# Side-chain requirements of a minibinder against a mycobacterial anti-sigma factor antagonist

The target was an anti-sigma factor antagonist from Mycobacteriaceae: MPDESNITDEVILPPECVVEEKWIDRVVVVSAAGTVDMLTSPKLEERINAAVAQKPAALVVDLTDVEFLASAGMSVLIAAHQQTPEGVVFAVVADGPVTGRPLKLVGVADIVDVYPTLDEALAKLAA

The starting design was a minibinder of 88 residues: SNDVELTEEELELYRREFEYLIRDAKYLIDYIQNEGPDPDVLLYARKTYRRIEEVLEEAPKAFARHYPKHVKDLKENGDILIKLIEAN

The site on the target comprised a loop bearing D37, M38 and L39, a segment from F68 to A72 that ran into a helix, and a largely nonpolar stretch from P97 to V106 that included the basic R101. The binder faced it chiefly with its first two helices. All structures and changes in binding were computed, and none was measured.

Each variant was built on the best design so far, termed the template, and compared with it. Mutations always refer to the binder.

## Helix 1 against the target's D37 loop and S71

The first variant, E17→Q, likely won on binding by a large margin over the starting design. Binder E17 had hydrogen-bonded to the backbone of target M38, but lay close to the like charge of target D37. Glutamine kept the backbone bond, formed another to D37 and reached target L39. Elsewhere, binder T48 met target F68, while binder E58 left target I12. Replacing a carboxylate with a neutral amide of similar size probably relieved electrostatic repulsion. This variant became the template.

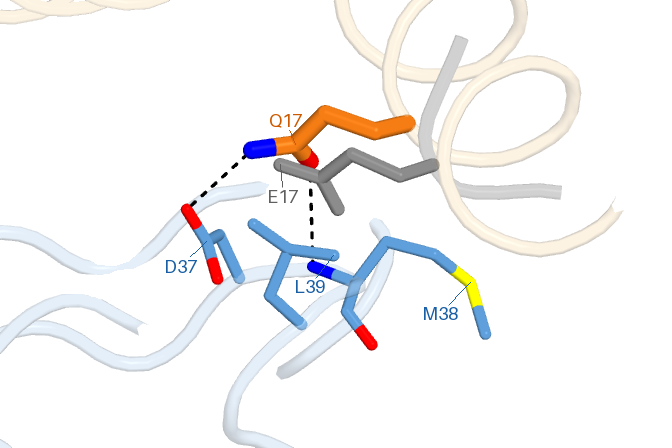
Binder E17→Q beside target D37, M38 and L39, with the old side chain in gray, the new one in orange and target residues in blue. These views use one predicted model apiece and draw its polar contacts as dashes; some don't hold up in repeat predictions, and the text doesn't count them.

Tighter binding was computed for Y20→N. The tyrosine had rested against target M38, S71 and A72. Asparagine still touched M38 and A72, and added hydrogen bonds to S71 and the backbone of A72, although binder K47 lost contact with target V98. A short amide appeared better suited than a ring to the polar groups at the start of this target helix. The mutation was carried forward.

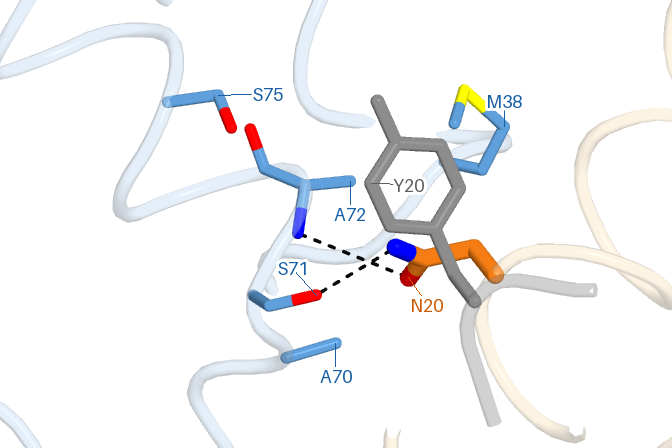
Binder Y20→N with target M38, S71 and A72.

## The interhelical loop and the start of helix 2

Relative to the template, D38→L was predicted to weaken the association. Binder D38, in the loop before helix 2, had formed a salt bridge with target R101, which leucine only grazed. Binder D40 paired with the arginine instead, apparently without making up the loss, and D38 was retained.

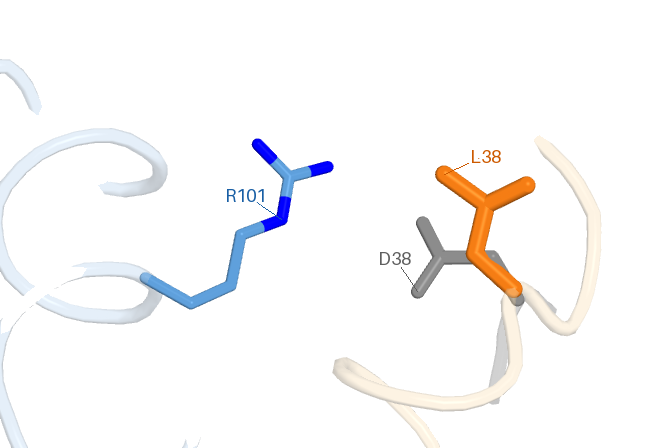
Binder D38→L next to target R101.

The modelled effect of Y44→M on binding was strongly unfavorable. From helix 2, the tyrosine had contacted target F68 and P102 and hydrogen-bonded to the backbone of target L69. Methionine touched target P102 and L105 but lost both F68 and the hydrogen bond, and binder N20, D24 and D40 lost some packing, though D40 gained a salt bridge to target R101. A flexible thioether probably could not replace a rigid ring with a hydroxyl at its tip.

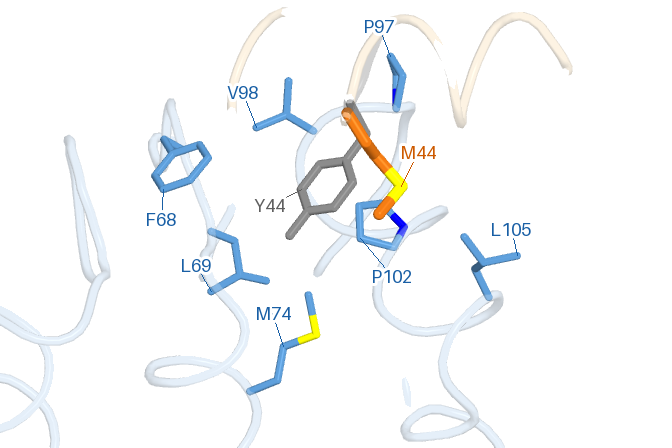
Binder Y44→M among target F68, L69, P102 and L105.

Against the template, V41→Y likely lost heavily on binding. Both side chains touched target L105, but with tyrosine present, binder Y27 lost its hydrogen bond to the L105 backbone, and binder N20 and D24 lost packing against target A72 and S71, respectively. The bulkier residue on helix 2 may therefore have disturbed the seating of helix 1.

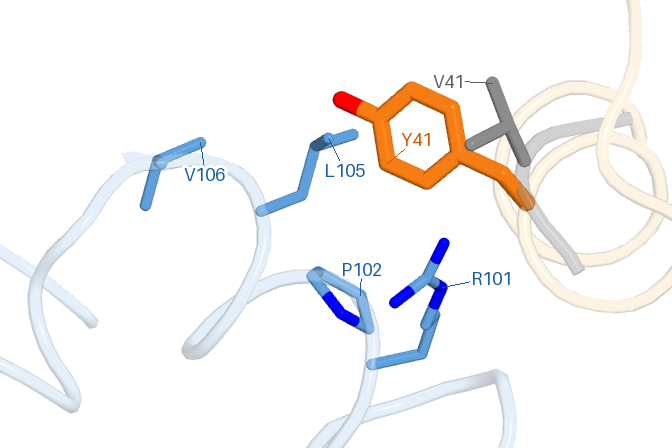
Binder V41→Y with target R101, P102, L105 and V106.

## Both helices around the target's F68 segment

Much weaker binding was computed for N2→E together with D24→E. Binder N2 had made no lasting contact, whereas D24, on helix 1, had hydrogen-bonded to the side chain and backbone of target S71. The variant could not be placed reliably on the target. Glutamate's extra methylene may have spoiled a close polar fit, but neither mutation was tested alone.

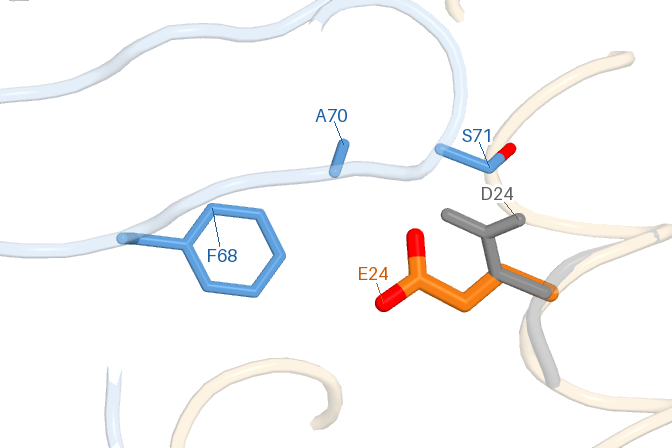
Binder D24→E, superimposed on the template's pose, with target F68, A70 and S71.

Combining L28→Q with R51→V greatly weakened the predicted association. Binder L28 had only brushed target L105, while R51, on helix 2, had lain against target P15 and F68 and formed a salt bridge with target D37. No dependable arrangement of the complex emerged. Valine has neither the reach nor the charge of arginine, though a polar residue at position 28 could also have disturbed the binder's own packing.

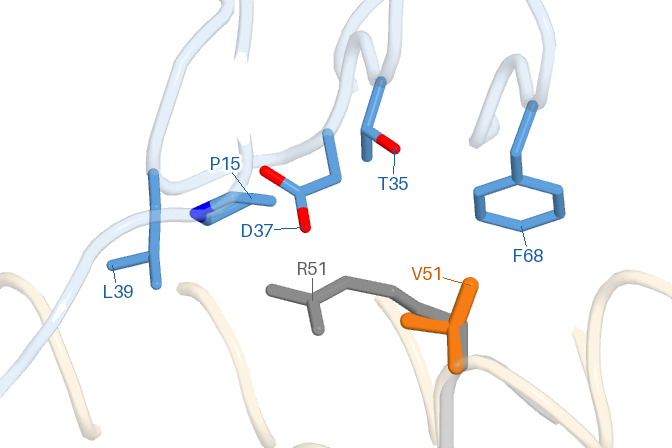
Binder R51→V, laid onto the template's pose, with target P15, D37 and F68.

For D24→N with T48→F, the expected effect on binding was strongly unfavorable. In the template, these positions had met target S71 and F68, respectively; the variant's orientation was uncertain. The amide may have been a poorer hydrogen-bond acceptor for S71, or the new ring may have crowded F68, and the two possibilities could not be separated.

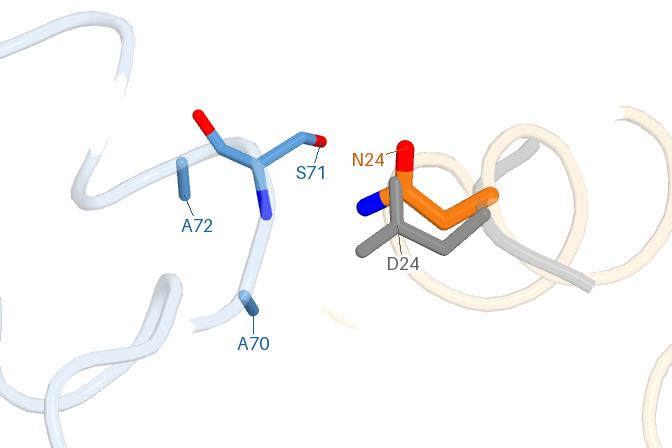
Binder D24→N, overlaid on the template's pose, with target A70, S71 and A72.

Y44→I likely fell far behind the template on binding. The model gave no trustworthy placement from which to read new contacts. Like methionine, isoleucine lacks the ring and hydroxyl with which tyrosine had engaged target F68, P102 and the L69 backbone, suggesting that hydrophobicity alone was insufficient here.

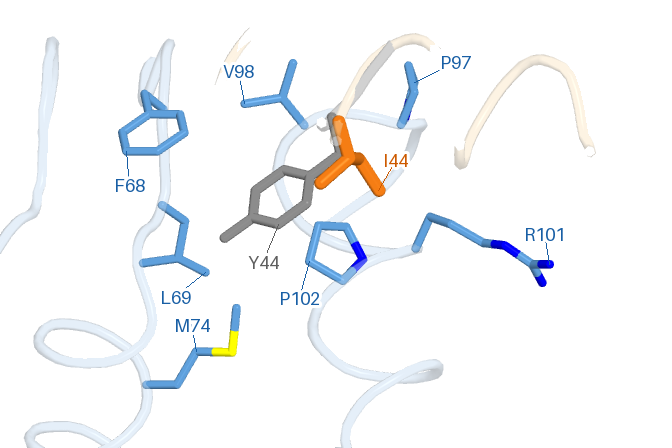
Binder Y44→I among target F68, L69 and P102.

Binding was computed to be much weaker with N20→Y and T48→I, and the geometry of the complex was unresolved. Restoring tyrosine removed the amide that had bonded to target S71 and A72, in line with the earlier comparison at position 20. Tyrosine had nevertheless been compatible with a defined interface before, so the larger isoleucine beside target F68 may have contributed.

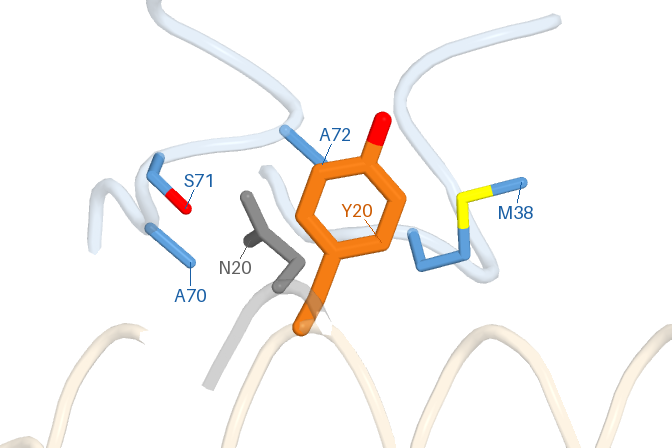
Binder N20→Y with target M38, S71 and A72.

## Toward the target's N-terminus and P97

Together, L6→E and Y14→A did not appreciably alter the predicted association. Binder L6, in the opening loop, had lacked a regular partner, and glutamate only skimmed target V11. On helix 1, alanine gave up the marginal contact of Y14 with target I12. Neither position seemed to contribute much, and the template was unchanged.

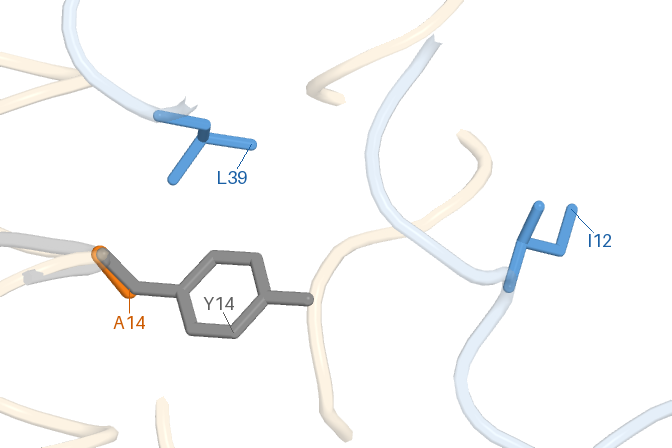
Binder Y14→A near target I12 and L39.

The modelled effect of E58→R on binding was essentially null. The glutamate, late in helix 2, had just reached target L13, and arginine found no stable contact. Charge reversal was probably tolerated because the position lay at the rim of the site, and it was not adopted.

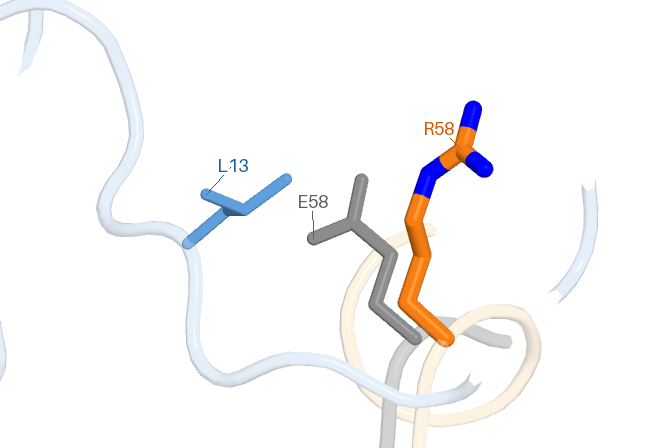
Binder E58→R near target L13.

Against the template, D40→L likely lost on binding by a wide margin. The aspartate, at the start of helix 2, had sat against target P97 and R101, and the variant had no well-defined binding mode. Those contacts alone did not explain so large a loss. Aspartate may have stabilized the first helical turn or complemented the nearby arginine.

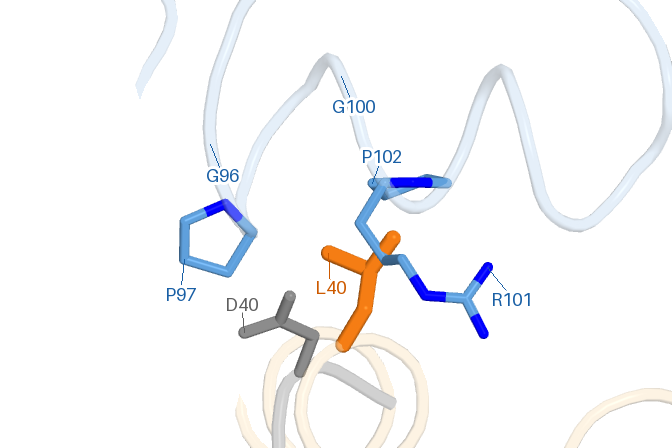
Binder D40→L, superimposed on the template's pose, with target P97, R101 and P102.

Practically unaltered binding was computed for P60→A. Neither residue, in the loop after helix 2, made persistent contact with the target. Binder E58 regained its contact with target I12 to no evident benefit, and the proline was kept.

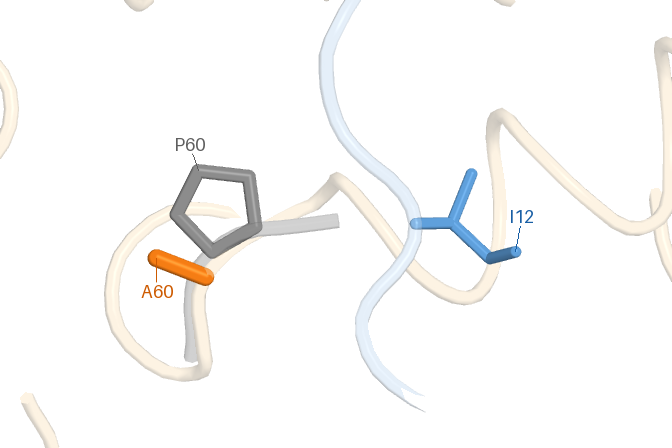
Binder P60→A shown with target I12.

## Contacts with the target's D37 and L105

Relative to the template, Q17→H with Y27→F strengthened the predicted association. Histidine lay against target D37, M38 and L39 without the hydrogen bonds that glutamine had made. Phenylalanine, farther along helix 1, stayed against target L105 and V106 but gave up the bond to the L105 backbone. The contacts did not readily explain the gain, and neither mutation could be credited alone. Those hydrogen bonds were apparently dispensable in this combination, consistent with charge removal underlying the earlier gain at position 17. Both mutations entered the template.

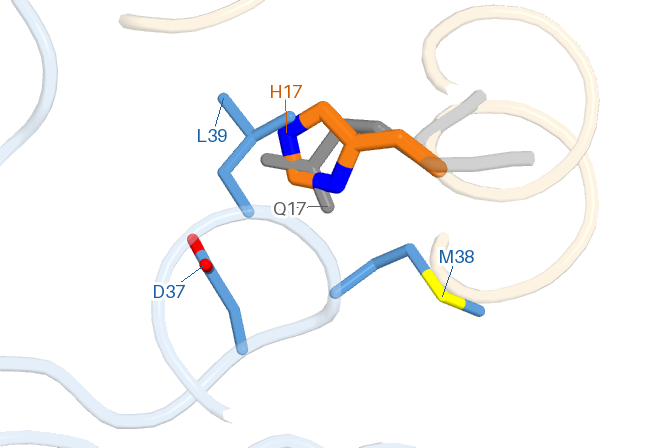
Binder Q17→H beside target D37, M38 and L39.

The expected effect of F27→E with R51→E on binding was strongly unfavorable, and no reliable complex was obtained. One carboxylate replaced the ring that had covered target L105 and V106, and the other replaced the salt-bridge partner of target D37. A charge against a nonpolar patch, repulsion from D37, or both could have been responsible.

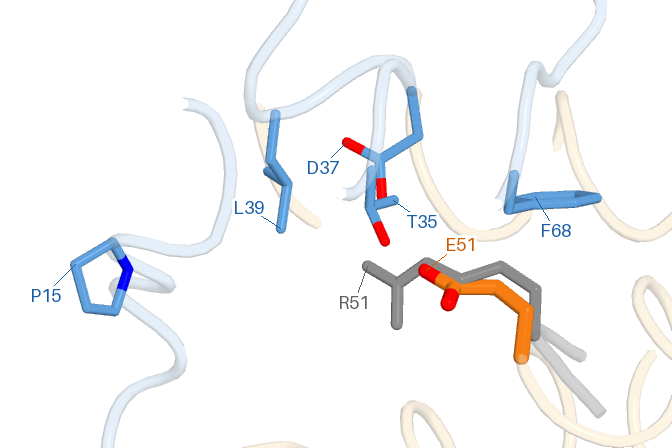
Binder R51→E with target P15, D37 and F68.

Y31→I likely tied with the template on binding. Near the end of helix 1, isoleucine preserved the contact with target L105 but lost the tyrosine's hydrogen bond to target R101. That bond seemed to add little, and the mutation was not carried forward.

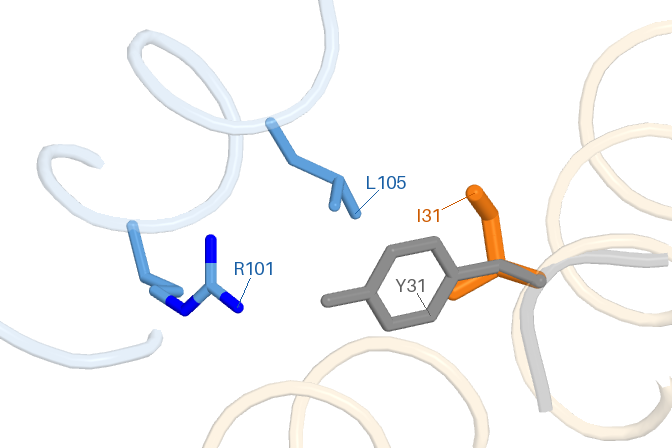
Binder Y31→I with target R101 and L105.

## The interface as a whole

The best design carried E17→H, Y20→N and Y27→F, and was predicted to bind far better than the start, with a confidently modelled interface: SNDVELTEEELELYRRHFENLIRDAKFLIDYIQNEGPDPDVLLYARKTYRRIEEVLEEAPKAFARHYPKHVKDLKENGDILIKLIEAN

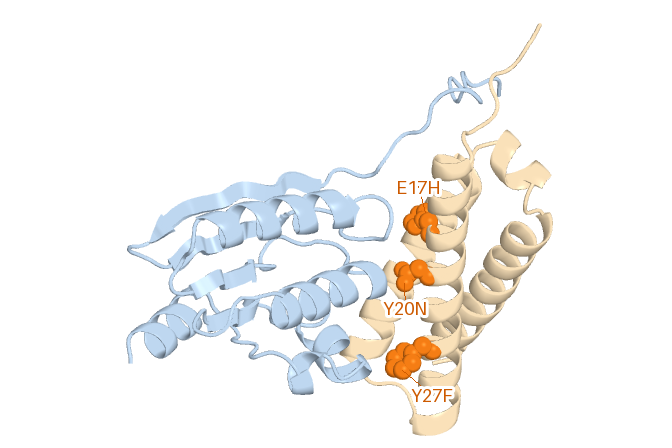
The final complex, with the target in pale blue, the binder in pale orange and the side chains that differ from the start as orange spheres.

On binder helix 1, the predictions favored a non-acidic residue at position 17 beside target D37, either glutamine or, together with F27, histidine. They also favored the short polar side chains of N20 and D24 at target S71, and an aromatic ring at position 27 against target L105 and V106. In the loop and helix 2, they favored aspartates at 38 and 40 near target R101, a compact valine at 41, and tyrosine at 44 spanning target F68, L69 and P102. Support for binder D24, for T48 against target F68, for R51 opposite target D37 and for the ring at 27 came only from paired mutations.

Binder positions 6, 14, 31, 58 and 60 tolerated the replacements tried. The predictions argued against an acid facing target D37, leucine in place of either aspartate near target R101, bulky rings at 20 or 41, and aliphatic substitutes for Y44.